Interviewer: How does this starting nanobody sit on its target, the CRISPR type III-B protein Cmr5 from the TACK group? Both chains are numbered sequentially.

Target: MPQMIEEKDILDLAARIAVQARIDGVERSQMENLLASVETSSDPKMSPYFVTLYAYSRVGRKEMGEKTAALIHEAMNKLYEAGCEREEVRKLLGLAKWVYESFEEKELKEEKEGKEELTKVLREIINDVLKRRKTDTRNLTFRDTLEIIRAFREKASKLKSKG

Starting nanobody: QVQLVESGGGLVQAGGSLRLSCAASGRTSSLKVMGWFRQAPGKERESVAAIVLSRGATHYADSVKGRFTISRDNSKNTVYLQMNSLKPEDTAVYYCAAKEKVLNLGPENFDYWGQGTQVTVSS

Predicted complex (target, then binder):
């Protein structure tokens, strides 16, 4: 019997997508396009399908990682089965965008060396948290993700002070 | 703009069963979720069960899992609560409630409420 989804489940799903998108190297413009795809259908019940199709359409173009697309697909299936529509899809992807953006540092992002170092640091933090929690991205919670964000902000601050 | 009418409450011995009904009328096409809350004297109103009308996804309070079953008949705009293995602790006023959004099952998020029906479980 299908179970209802609570807001905390939305947060977890959003976090998983955002963290995997960073691991897969999905660009910010694709996160924006993913969110925009929510509005493609005139029927709000179909938003999960259109978002899923958009995500997979970007895999062959190397614009969306396979694992990111799979997490999006799983999230959209869960929303659909729970009776969620465009409003809940929009909320999930908006939250995913916020989490994704939490791993940015504008001053460092504008330089090639800074961007590369931020990416390396983020991956190290993600791997450390996943190992300590004995989990993976598919089972990541929003609470674990807040820990990743906090550690990232600390490391980013140290990198800025070196420059 | 939506009215909810409960029926089926009453007095029952512990271990017995009751079936509550809630009929919705008015502008029901906007409703996404219907559910049941209960309030015992001196206690806060608490969620019992809820169902998403479009696809039938459900939620149950831990205290009623396995004993209560929520169901819907969309052709009649009606939801039911089958209450089995009733305990004196289940004694409360039961309220039908409905909302236009799927998420957040706290009572503050329900838009429409019935008048309540008393369920009394004697030991």

Designer: It straddles the target's N-terminus and the stretch from Y80 to E88. Binder V33, V52, A57, H59 and L105 gather around target M4, while binder T58 pairs its backbone with target P2 and M4. Binder K32, R55 and K101 form salt bridges with target E85, E81 and E87, respectively. All structures and binding effects here, however plausible, are computed rather than measured.

Interviewer: Is the K32R/L105V variant expected to keep, gain or lose binding?

Designer: It is likely to gain, and becomes the best design so far. In CDR1, R32 trades lysine's salt bridge to target E85 for one to E88, while lying against E85 and hydrogen-bonding to the G83 backbone. In CDR3, V105 still touches target M4. Arginine's broad charged tip may suit this acidic patch, but neither mutation is tested alone.

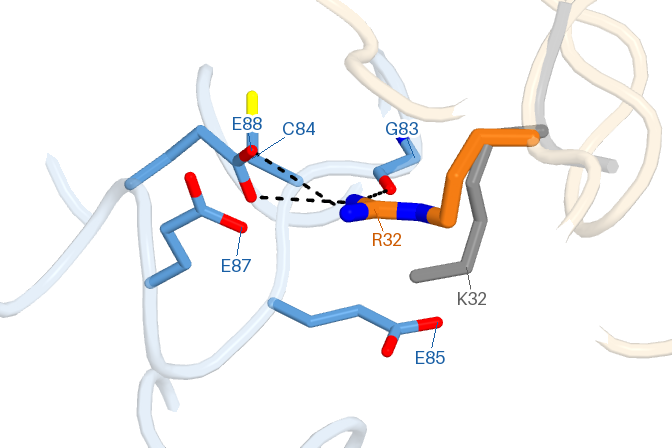
K32R near target G83, E85 and E88, with the old side chain gray, the new one orange and target residues blue. Each close-up shows one of several predicted models, with close polar atoms joined by dashes; the discussion ignores those that don't recur across predictions.

Interviewer: Does A57F leave predicted binding intact?

Designer: No, it badly impairs it. This CDR2 alanine nestles among target P2, Q3, M4 and A82, and with phenylalanine no reliable pose emerges. The space is probably too tight for a ring.

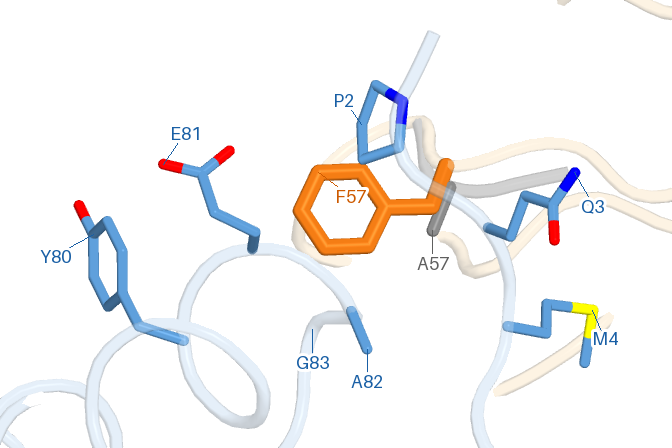
A57F laid onto the earlier design's pose, near target P2, Q3, M4 and A82.

Interviewer: Does N104G bring stronger predicted binding than the best design so far?

Designer: Yes, stronger binding is expected, so it is carried forward. CDR3 gives up a hydrogen bond to the target's E7 backbone, and the glycine only grazes E6. Binder R55 gains packing against target E81. The contacts hardly explain the gain, though glycine may let the loop settle more comfortably.

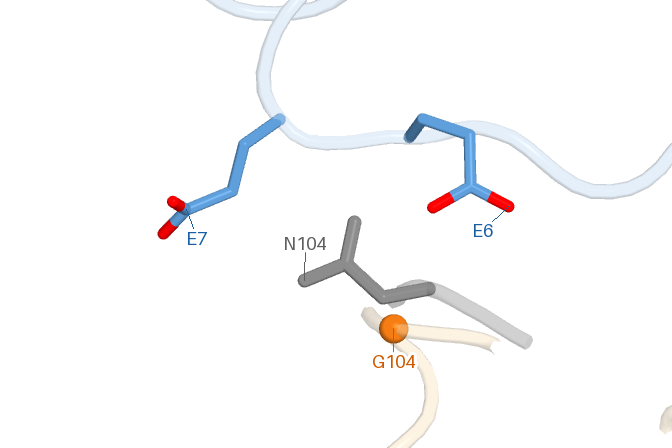
N104G beside target E6 and E7.

Interviewer: How would T58Q/L103P change engagement with the target?

Designer: It is predicted to weaken it greatly. Q58 keeps the backbone bonds to target P2 and M4 and adds contact with M1. P103 retains leucine's contacts with target I5, E6, I10 and E88 and adds E7, while binder R55 slips off target E81. Proline might strain CDR3, but the contacts give no clear cause.

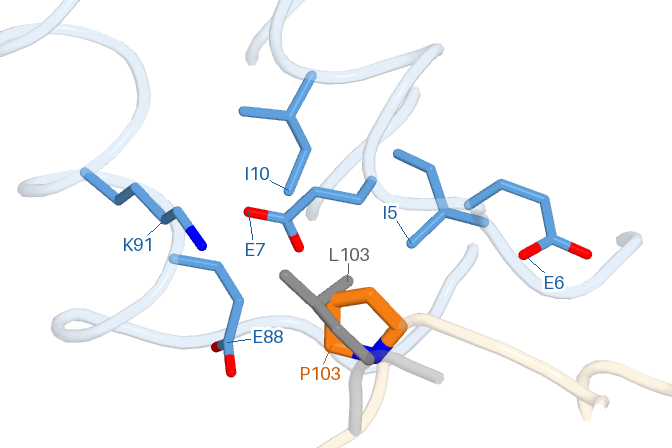
L103P among target I5, E6, E7, I10 and E88.

Interviewer: What would you expect S54M/G56F to do to binding strength?

Designer: Probably weaken it a great deal. In CDR2, M54 loses serine's light touch on target G83, while F56 rests on target P2, which glycine only brushed. Binder R55 loses its salt bridge to target E81 and its packing on G83, and binder R32 comes off target E85. The added bulk may displace these neighbours.

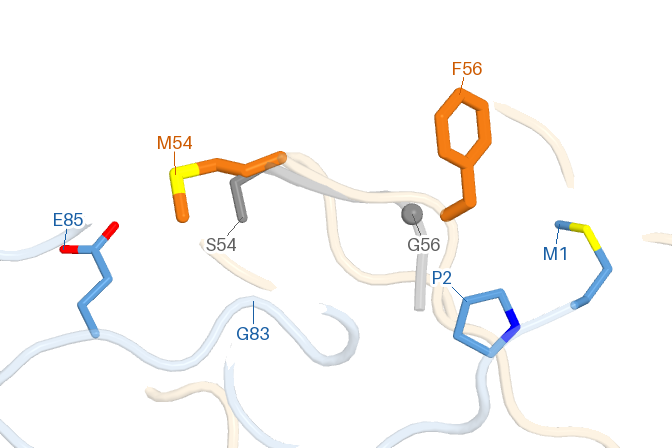
S54M/G56F with target M1, P2, G83 and E85.

Interviewer: Does R32E improve the predicted affinity?

Designer: No, it drops steeply. Arginine's links to target G83, E85 and E88 give way to no dependable pose at all. A negative charge facing those glutamates is presumably repelled.

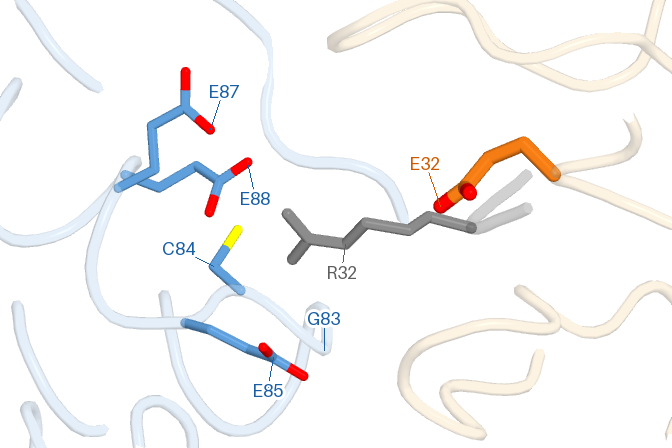
R32E facing target G83, E85, E87 and E88.

Interviewer: Should V52W/H59V keep, gain or lose binding?

Designer: It is likely to lose heavily. Both original CDR2 residues press against target M4, and the variant cannot be placed with confidence. Tryptophan may crowd the methionine, or valine may cover it less well than histidine.

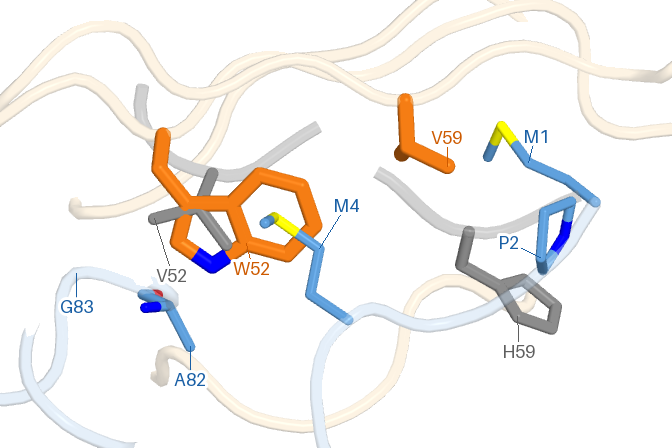
V52W/H59V around target M4, with P2, A82 and G83.

Interviewer: Is binding expected to stay intact with G56N?

Designer: No, the prediction is much poorer. Glycine skims target M1 and P2, and asparagine skims only M1, a change too small to explain it. Since G56F also features in a poor variant, I suspect this CDR2 turn needs glycine's backbone freedom.

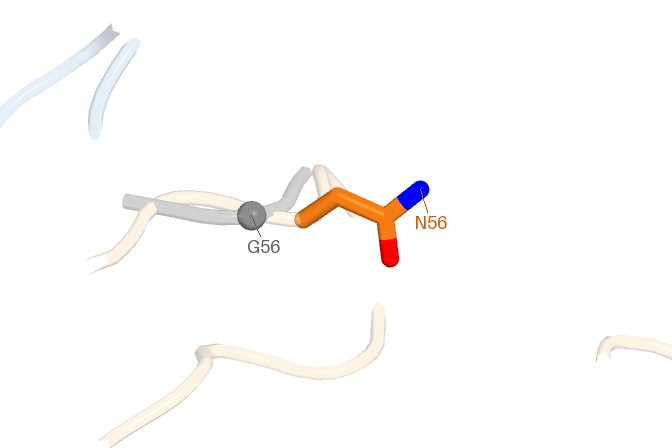
G56N, with no target residue close enough to be drawn.

Interviewer: Does R32N/A57F make for stronger binding than the best design so far?

Designer: No, modelled binding weakens sharply, and no convincing pose remains. Asparagine removes the charge that pairs with target E88, and the ring returns to alanine's niche by target P2, M4 and A82. A57F does similar harm alone, so this says little about N32.

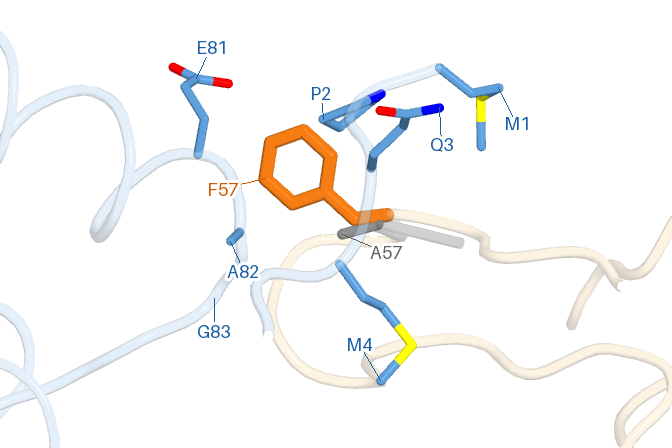
A57F laid onto the earlier design's pose, beside target P2, M4 and A82.

Interviewer: How would S54N/V102Y alter engagement?

Designer: It is predicted to strengthen it, and both mutations are kept. Where serine only brushed target G83, N54 packs against it and hydrogen-bonds to its backbone and to E85. In CDR3, valine's faint contacts give way to a tyrosine lying against target I5, A82, G83, C84 and E88, with hydrogen bonds to the I5 and A82 backbones. Binder L103 lets go of target I5 and E88. Tyrosine seems to bridge the two target segments, although the credit cannot be divided between the mutations.

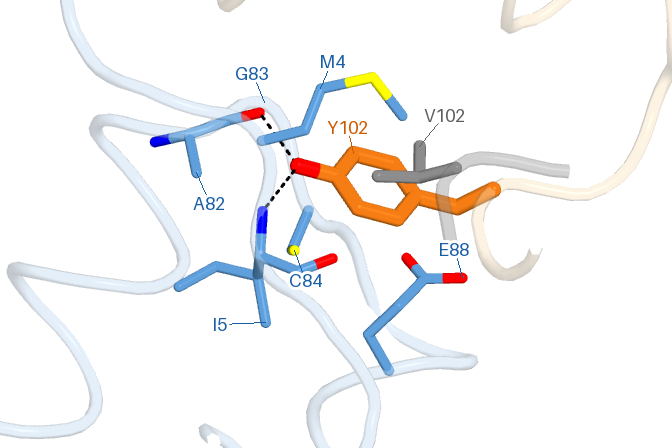
V102Y among target I5, A82, G83, C84 and E88.

Interviewer: What might R32L/T58G do to binding strength, if anything?

Designer: Probably weaken it severely, with no trustworthy pose. Leucine cannot reproduce arginine's salt bridge to target E88 or its side-chain hydrogen bonding. Glycine could still pair with the backbone of target P2 and M4, but may leave that strand too flexible.

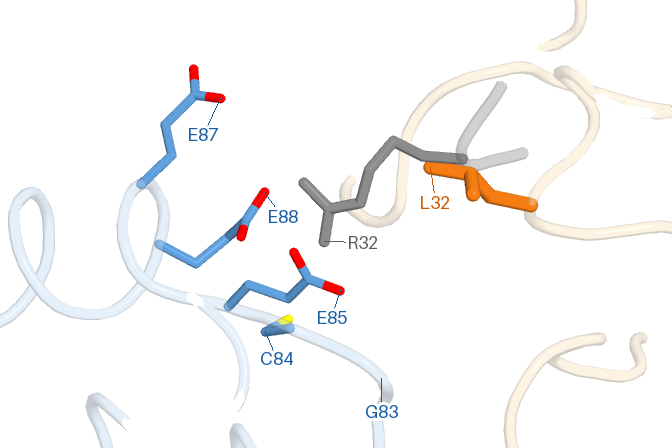
R32L near target G83, E85 and E88.

Interviewer: Is T58E/L103R predicted to improve affinity?

Designer: No, it falls a long way, and the pose becomes uncertain. T58 pairs with the target's N-terminal backbone, and L103 now rests on target I10 and K91. Arginine there would put a charge beside a hydrophobic residue and another positive charge, but the glutamate could be responsible too.

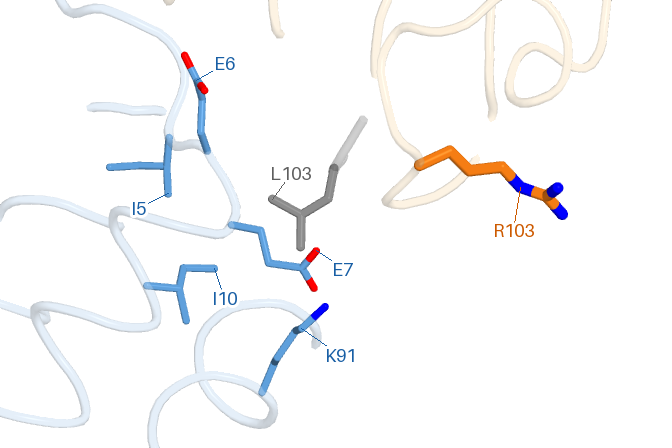
L103R laid onto the earlier design's pose, near target I10 and K91.

Interviewer: Would V52F/G56F keep, gain or lose binding?

Designer: It is likely to lose a great deal, and no credible pose is found. Binder V52 fits against target M4 and G83, while G56 has no stable contact. Crowding at 52 and losing the turn's glycine are both plausible causes, in line with earlier variants.

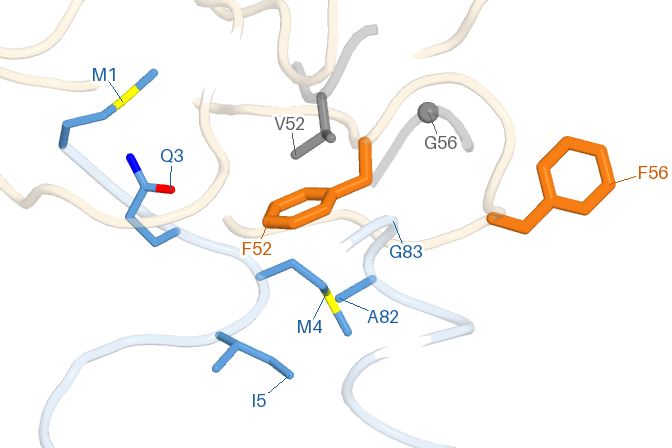
V52F/G56F with target M1, M4, A82 and G83.

Interviewer: Does R32K/A50V leave binding intact?

Designer: Yes, the prediction is essentially unchanged, so the best design so far stands. Lysine only grazes target E85 and E87, losing arginine's bonds to G83 and E88. In CDR2, V50 packs against target M4, which alanine scarcely reached. Binder V105 gains contact with M4 as A57 loses it. The new packing may offset the lost bonds, or positive charge at 32 may be enough.

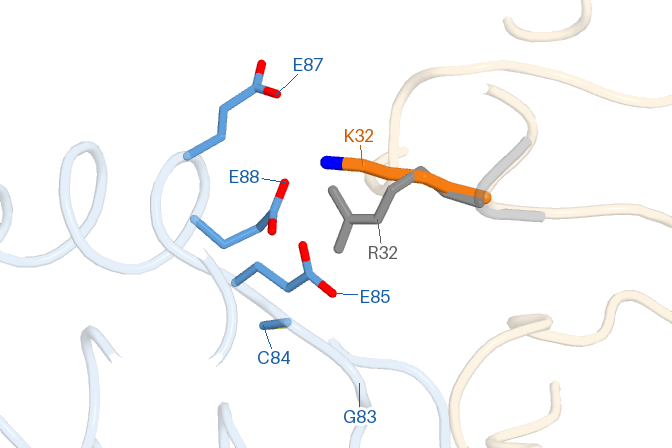
R32K near target G83, E85, E87 and E88.

Interviewer: Does N109D give stronger binding than the best design so far?

Designer: No, predicted binding about matches it, and the mutation is not kept. Neither residue at this CDR3 position holds a contact with the target, which probably explains the tolerance. Binder V105 picks up contact with target M4, without evident benefit.

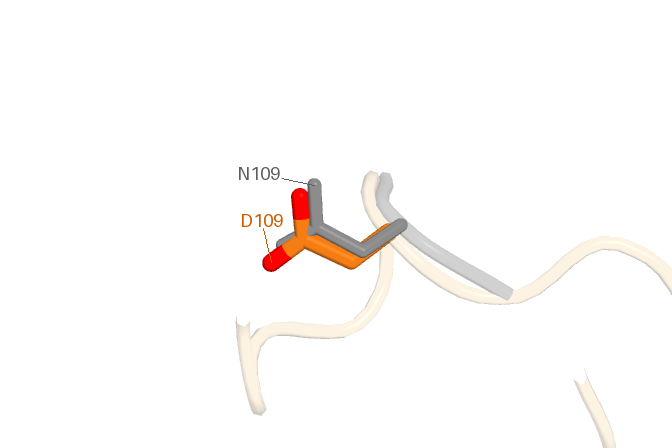
N109D, with no target residue near enough to be drawn.

Interviewer: How would N54R/Y102A affect engagement?

Designer: It is expected to weaken it greatly. R54 forms a salt bridge with target E85, but loses the hold on G83 and approaches the like-charged target K45. A102 touches only target C84, giving up tyrosine's backbone hydrogen bonds and broad packing. Binder R55 also loses its bond to the target's Y80 backbone. Either mutation could account for the drop.

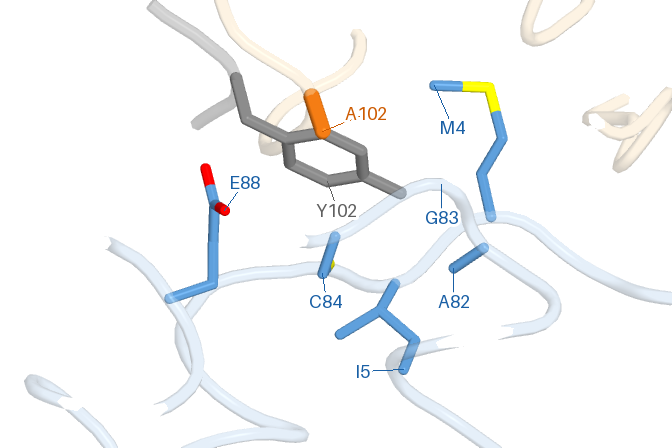
Y102A among target I5, A82, G83, C84 and E88.

Interviewer: Which design is best overall?

Designer: The one carrying K32R/S54N/V102Y/N104G/L105V. It is predicted to bind far better than the start, with a confidently modelled interface.

Final nanobody: QVQLVESGGGLVQAGGSLRLSCAASGRTSSLRVMGWFRQAPGKERESVAAIVLNRGATHYADSVKGRFTISRDNSKNTVYLQMNSLKPEDTAVYYCAAKEKYLGVGPENFDYWGQGTQVTVSS

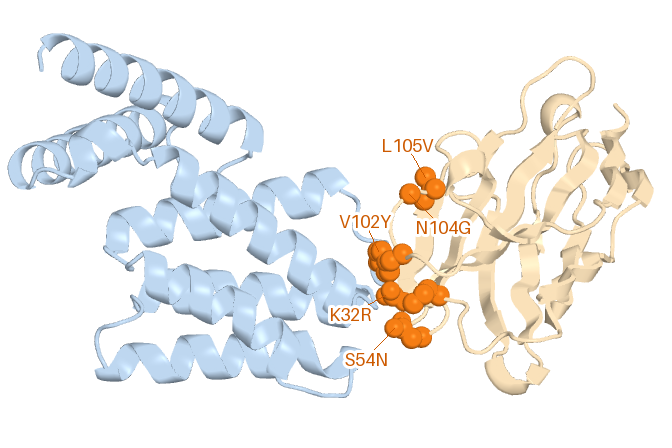
The whole final complex, with the target pale blue, the binder pale orange and side chains that differ from the start as orange spheres.

Interviewer: What does this target want from a binder?

Designer: The predictions favor a close fit around target M4, supplied by binder V33, V52, A57 and H59, with T58 pairing backbone to backbone. They favor positive side chains at binder 32 and 101, facing target E85, E87 and E88, and R55 against target Y80. Asparagine at binder 54 and tyrosine at 102 do well together, both hydrogen-bonding to the target's backbone. Leucine at 103 covers target I10, and glycine is preferred at 56 and 104.

The clearest things to avoid are a negative charge at binder 32, a ring at 57 and replacing G56. Aromatics at 52 and changes at 58 or 103 also fare poorly, though they are seen only alongside other mutations.